Interviewer: The target is an ATP-binding cassette domain-containing protein from Campylobacter concisus.

Target sequence: MVRSSLRELISYPNKNEQNDSEIYKILARVGLNKFKNLDEILDYPKIMSEGEAQRLNFARVYLAKPKFLFLDEATSALDNTSAAKILKNLKSDFKELGVMMITHQRELFELFDEVIDIKSE

Starting minibinder: QEKEVVIVPESKNSVYVYILDKDDNVLREFHFYIDDEDEEDEEEDYSATSEPEVESDEVYVLIMKGKGKKVEKSKKPKSKKKIKKPKYKIR

Predicted complex (target, then binder):
Amino acid sequence: MVRSSLRELISYPNKNEQNDSEIYKILARVGLNKFKNLDEILDYPKIMSEGEAQRLNFARVYLAKPKFLFLDEATSALDNTSAAKILKNLKSDFKELGVMMITHQRELFELFDEVIDIKSE
Amino acid sequence: QEKEVVIVPESKNSVYVYILDKDDNVLREFHFYIDDEDEEDEEEDYSATSEPEVESDEVYVLIMKGKGKKVEKSKKPKSKKKIKKPKYKIR
């Protein structure tokens, strides 16, 4: 059982130095704006759905601001509309970010520059 | 169908990604890097073509290059390269 604040959970493993306004903007951007209290201590792994846990990982990307992002089934628990929205937001918010995503969700193809089928070997 | 993805950072500006089969043979090699000298569009000599089929078990690699980045792809690398396997996932 792991209990923490949402502030700590989003910032893991690095210390978060963003102000609250910026954290709430990130939560909205990834669709986690239902969580209103950054400092409430809860067992978030127990209360979050798989889709909410996936959205949390994207919130961490927003804080980390990487140059390269590799996603392995990172939106599999989200419906296609939600997955597309997160990826569109990410592309818009980080124009220089290189992304490689492994997925079964064919509906996401149009958001990417290239699509490679790896089953055929 | 048991494939493994291995991510090998080479530098701050260069990452290799390998897709391995169950016997650790390299099926695909991707090289993501930052090209500081070129802000214009470039076409790669090598391109991968997907088959747009409707099967729930199919797995695809989707790439966004990002402004200022390049991706080079190889379908079957020529050498039996021993790959150091640091594992990086954001999930």

Designer: The structures and binding effects here are all model predictions, and experiments might show otherwise.

Interviewer: What does Q1M do, at the start of the binder's strand 1?

Designer: Predicted affinity is far higher, making this mutant the current lead. The glutamine has no stable partner, whereas methionine lies against target K119, plausibly using the lysine's hydrocarbon stem. Nearby, binder K3 trades contact with target I118 for a salt bridge to D72.

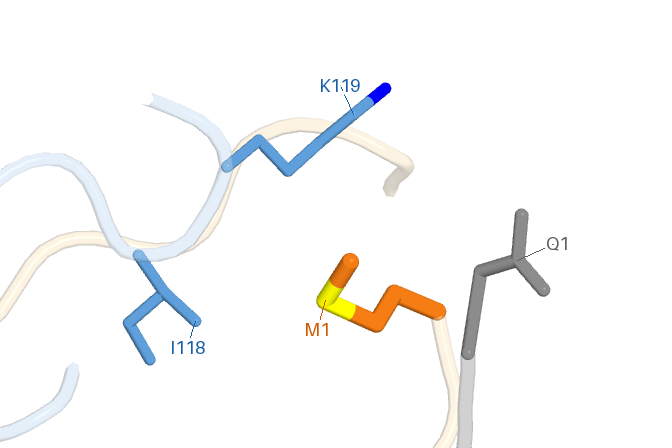
Q1M beside target I118 and K119, with the old side chain gray, the new one orange and target residues blue. The close-ups each come from a single predicted structure, whose polar contacts are dashed; the description keeps to bonds found in a majority of the models.

Interviewer: How about F32Y+Y60L, on strands 3 and 5?

Designer: It ranks far lower than the current lead. Binder Y32 keeps its aromatic packing and adds a hydrogen bond to the backbone of target V99. Binder L60, however, loses the hydrogen bond to target R106 and the contact with V115. That may be the cost, though the two mutations aren't separated.

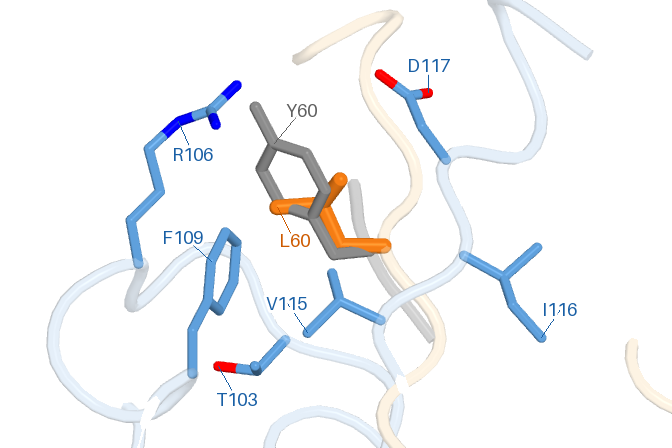
Y60L among target T103, R106, F109, V115 and D117.

Interviewer: And K69Y, on strand 6?

Designer: It underperforms badly in silico. Tyrosine still touches target K67 and F68 and reaches G98, but its hydrogen bond goes to the backbone of K67 instead of E96. Binder K3, V5 and N13 lose contacts elsewhere, so the ring may disturb the wider fit in this sequence.

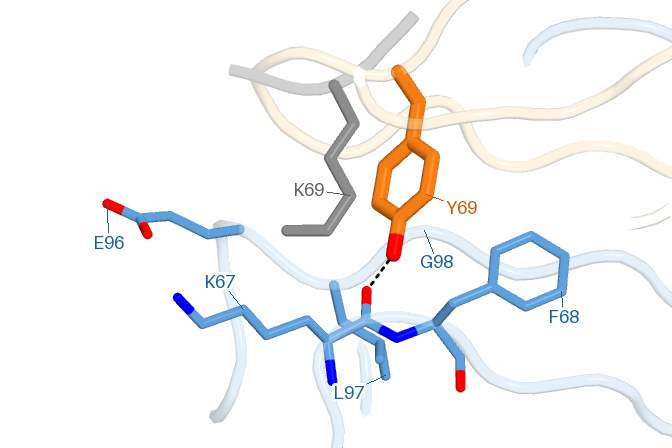
K69Y near target K67, F68, E96 and G98.

Interviewer: What happens with K12Q+T49A+S56T?

Designer: It is predicted to weaken binding greatly. Binder loop positions 12 and 56 hardly meet the target. T49, on binder strand 4, hydrogen-bonds to target N57, touches L71 and pairs its backbone with F70 and D72. Alanine holds none of these, so a loosened strand is the likeliest explanation.

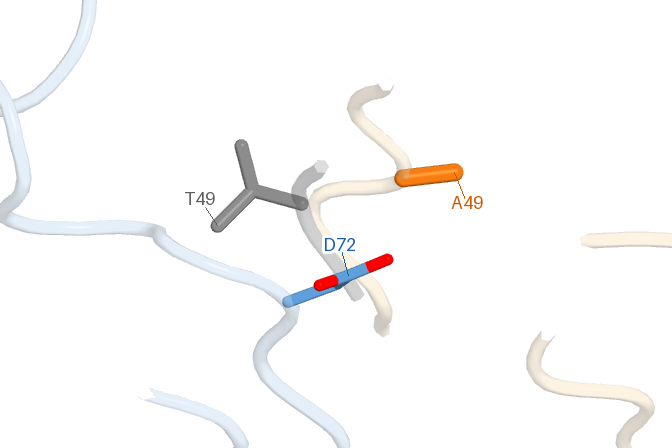
T49A near target D72, with the old binder overlaid on the new pose.

Interviewer: Where does Y46V+I63L+I90H land?

Designer: Far below the current lead. On binder strand 4, V46 still meets target F68 and F70, and on strand 5, L63 adds packing against target M100, E114 and I116. Binder H90, in the tail, loses only glancing contacts. Binder K3, V15 and I19 also lose contacts, but no single mutation can be blamed.

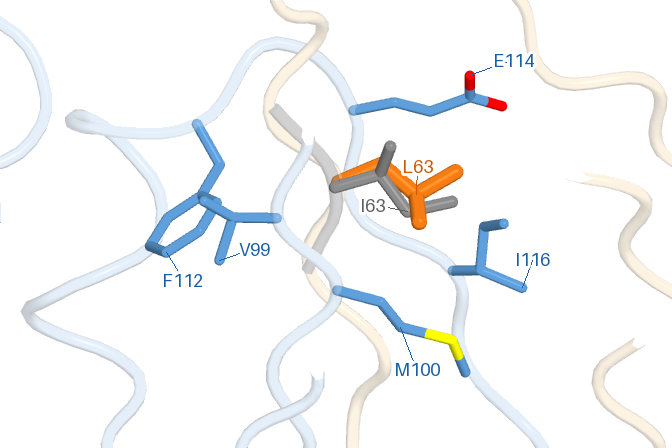
I63L among target M100, F112, E114 and I116.

Interviewer: What about D45N, in the loop before strand 4?

Designer: That is expected to hurt. Aspartate rests on target P66 and K67, with backbone hydrogen bonds to K67 and F68, while asparagine only touches F68. Binder Y46 takes over part of that role, apparently without making up the loss.

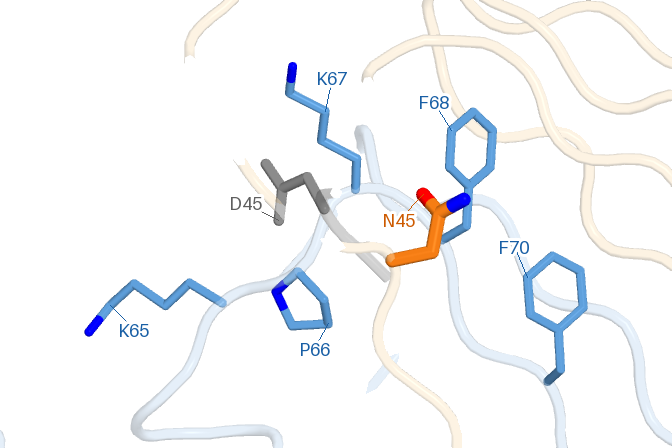
D45N beside target P66, K67 and F68.

Interviewer: And R91W, at the binder's C-terminus?

Designer: Predicted affinity is much lower. Arginine only grazes target Y12, P13, R60 and V61, and tryptophan finds no lasting partner. Some contacts shift elsewhere, but the local ones don't explain so large a drop.

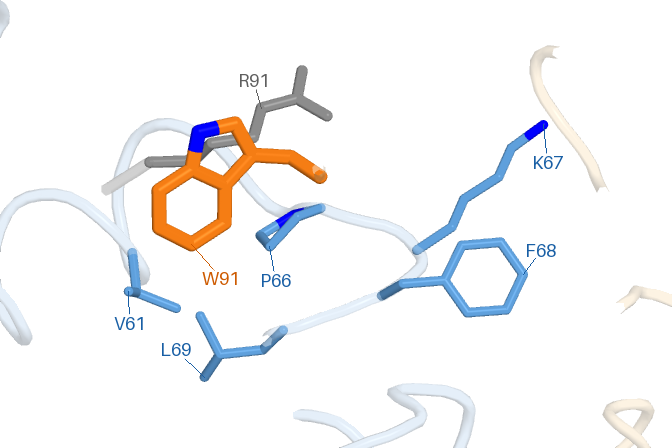
R91W with target V61 and P66 to L69, the old binder overlaid on the new pose.

Interviewer: How does Y33E+V54I fare?

Designer: It ranks far lower. Binder position 33, on strand 3, only brushes target F68 either way. Binder loop residue V54 sits against target E73 and H104, while isoleucine merely skims H104. The larger side chain may fit poorly, though the new charge at 33 could also matter.

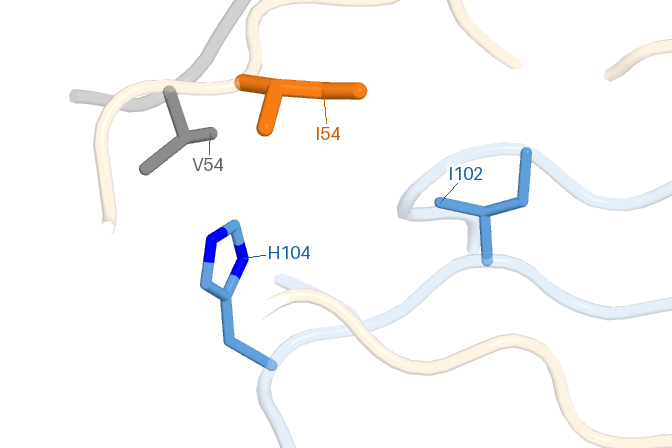
V54I near target I102 and H104, with the old binder overlaid on the new pose.

Interviewer: What comes of F32Y+V61R+R91Q?

Designer: It underperforms severely in silico, and the binder can't be placed reliably, so its new contacts are unknown. In the current lead, binder V61 on strand 5 nestles against target M100 and I118. A long, charged arginine probably suits that nonpolar patch badly, but the strand 3 and tail mutations may contribute.

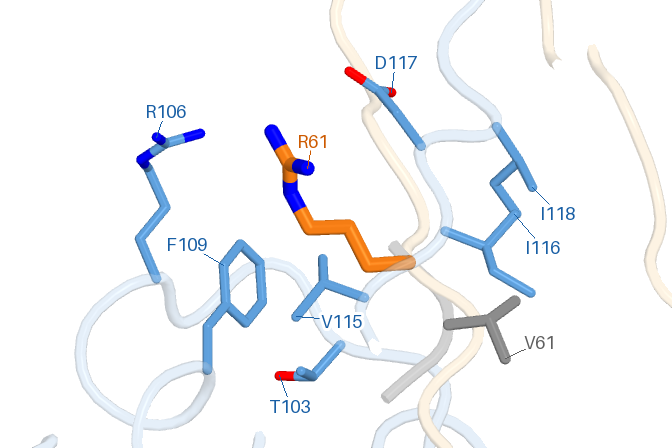
V61R with target T103, R106, F109 and V115 to I118.

Interviewer: And G66L, in the loop after strand 5?

Designer: This is expected to hurt greatly, and again the bound arrangement is uncertain. Glycine lies just off target K95 to G98. The turn may need its small size or its unusual backbone angles, neither of which leucine offers.

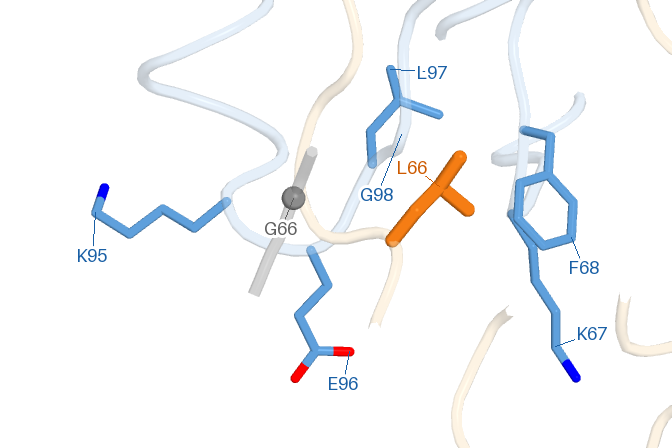
G66L overlaid on the earlier design's pose, near target K67, F68 and K95 to G98.

Interviewer: What does K3Y+T49I+K69F do?

Designer: It outperforms the Q1M mutant in silico and becomes the current lead. Binder Y3 replaces the salt bridge to target D72 with a hydrogen bond and reaches I102. Binder I49 gives up its hydrogen bond to target N57 but keeps the backbone pairing and fits against N57, F58, L71 and A74. Binder F69 loses the hydrogen bond to target E96 and adds contact with L97 and G98. All three extend the packing, so any could contribute.

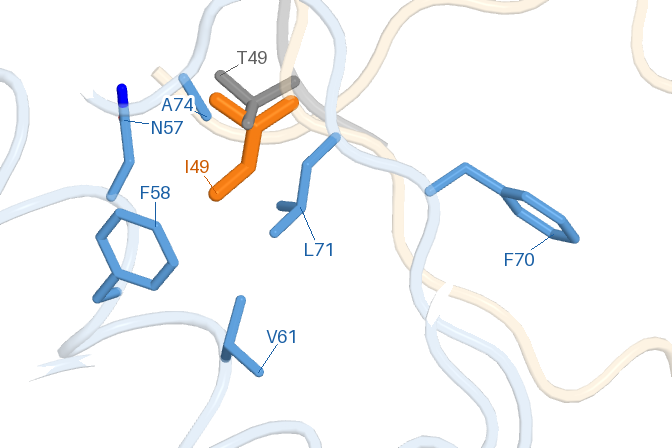
T49I among target N57, F58, L71 and A74.

Interviewer: From there, how about M1E+F32Q+F69V?

Designer: Predicted affinity falls sharply. Binder E1 loses methionine's packing against target I118 and K119. Binder F32 spans target F68, F70 and G98 to M100, of which glutamine keeps only F68. Binder V69 no longer reaches target K67 or L97. The combined loss of nonpolar contact is the probable cause.

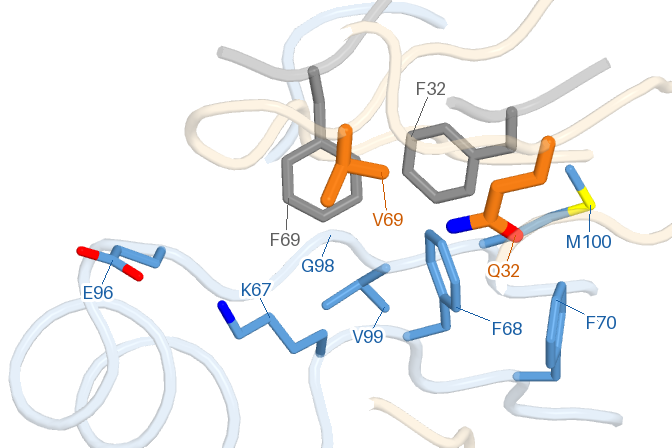
F69V and F32Q around target K67, F68, F70, G98 and M100.

Interviewer: And Y46L+I49M, both on strand 4?

Designer: The pair ranks lower. Binder L46 still meets target F68 and F70, and binder M49 keeps all of isoleucine's partners, so those contacts don't explain it. A ring and a branched side chain may simply hold the strand better.

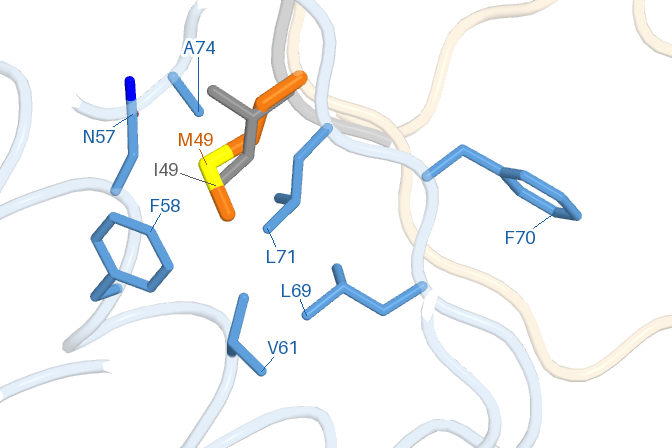
I49M among target N57, F58, L71 and A74.

Interviewer: What about K12E+R28H?

Designer: Predicted affinity is about the same, and the current lead stays. Binder loop residue E12 turns a like-charge encounter with target K67 into a salt bridge. On binder strand 3, H28 keeps a hydrogen bond to target I118 but loses those to D117 and S120. Gain and loss may cancel.

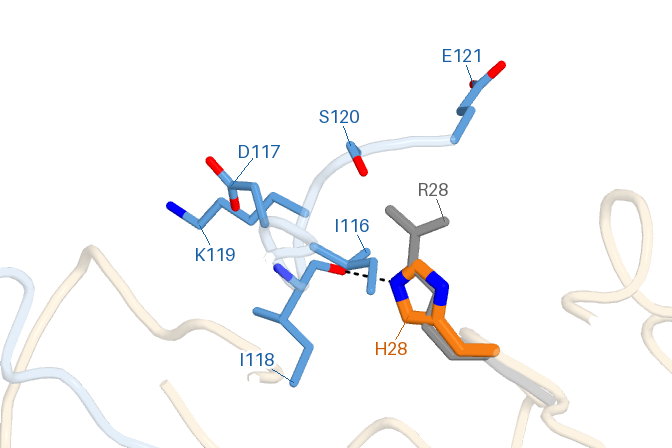
R28H alongside target I116 to E121.

Interviewer: How does K65H compare, at the end of strand 5?

Designer: It ranks about level and isn't kept. The backbone hydrogen bond to target D113 remains, while the salt bridge to E114 becomes a hydrogen bond and the ring leans on D113. That salt bridge seems replaceable.

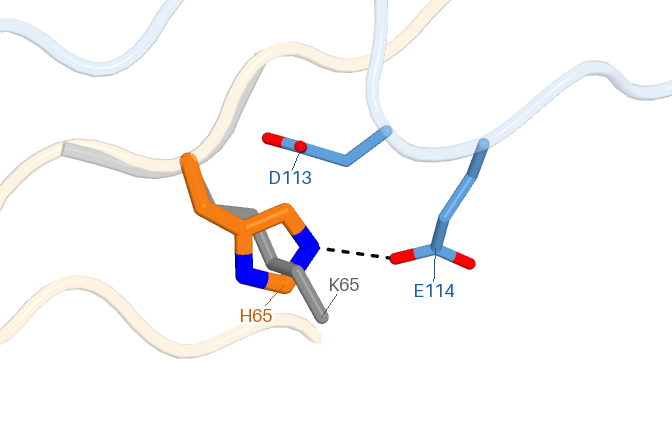
K65H beside target D113 and E114.

Interviewer: And E51G+F69Y?

Designer: It is predicted to strengthen binding and becomes the current lead. Binder Y69 keeps the ring's packing and adds hydrogen bonds to the backbones of target K67 and E96. Binder loop residue G51 sheds contacts with target Q54, N57, E73 and A74 but keeps its backbone bond to D72, perhaps easing the loop. Either mutation could be responsible. Since K69Y alone ranks far lower in the earlier sequence, tyrosine's value may depend on its surroundings.

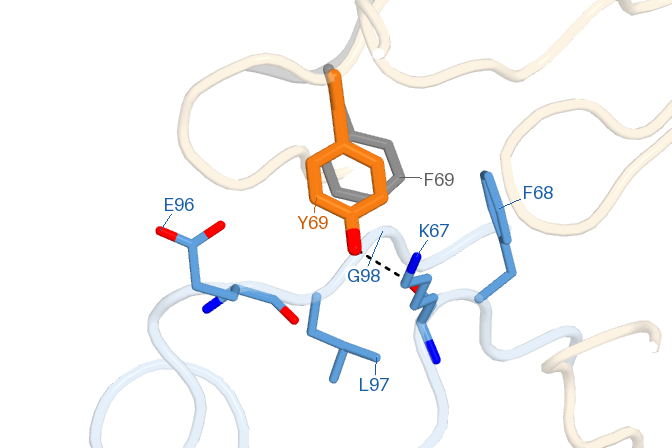
F69Y against target K67, F68, E96, L97 and G98.

Interviewer: What happens with E4N+S11D+S47K?

Designer: There is little change in silico, so the current lead stands. Binder positions 4 and 11, on strand 1, have no settled target contact before or after. On binder strand 4, K47 keeps the backbone pairing with target F68 and F70 and reaches target R60 and V61, to no evident net benefit.

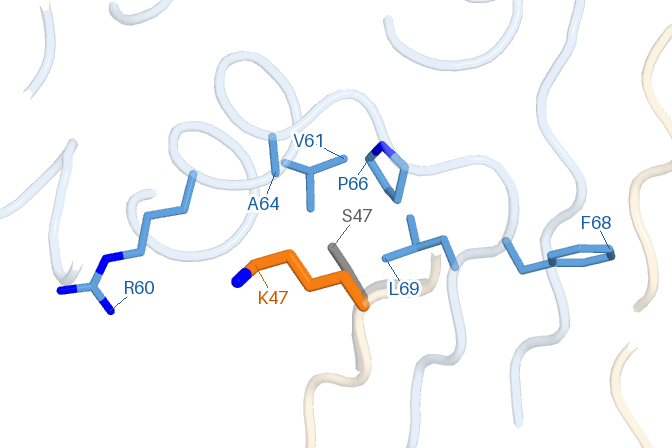
S47K near target R60, V61, P66 and F68.

Interviewer: And F32A+E40D+K73E?

Designer: It is predicted to weaken binding. Binder A32 still touches target F68 and F70 but loses G98 to M100. On binder strand 6, E73 gives up lysine's salt bridge to target E114 and most of its contact with I116. Binder loop position 40 stays unengaged, so the other two mutations are the likelier causes.

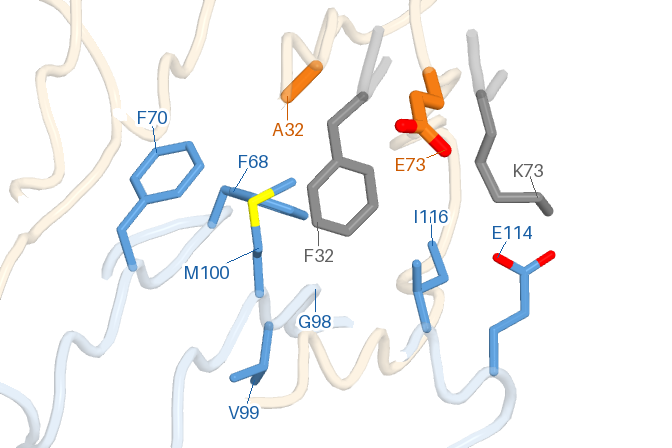
F32A and K73E with target F68, F70, M100, E114 and I116.

Interviewer: Which design ranks highest overall?

Designer: The one carrying Q1M+K3Y+T49I+E51G+K69Y. Its predicted affinity is far higher than the start's, and its interface is modelled with confidence.

Final sequence: MEYEVVIVPESKNSVYVYILDKDDNVLREFHFYIDDEDEEDEEEDYSAISGPEVESDEVYVLIMKGKGYKVEKSKKPKSKKKIKKPKYKIR

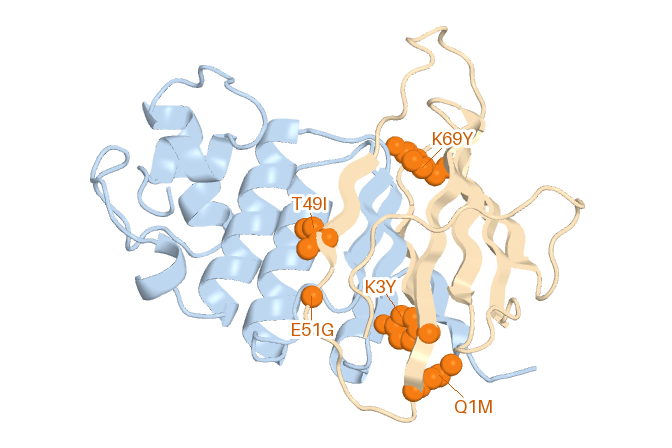
The whole final complex, with the target pale blue, the binder pale orange and side chains that differ from the start as orange spheres.

Interviewer: So what does this target want from a binder?

Designer: The predictions favor backbone pairing supported by nonpolar side chains. Binder strand 4 pairs with target F68 to D72, and strand 5 runs between the target's V99 to T103 and D113 to I118 stretches. On the binder, the favored set includes methionine at 1, aromatic rings at 32 and 46 over target F68 and F70, and branched hydrophobic residues at 49 and 61. Tyrosines at binder positions 3, 60 and 69 combine packing with hydrogen bonds, although 69 appears to depend on context. Most of these preferences come from combined mutations, so they are inferences.

Single mutants favor keeping binder D45, G66 and R91. The predictions also argue against putting charge into the patch at target M100 and I118, trimming binder side chains at 32, 49 or 60, or placing an acid opposite target E114. An added contact seems worth little if the paired strands or their nonpolar packing suffer for it.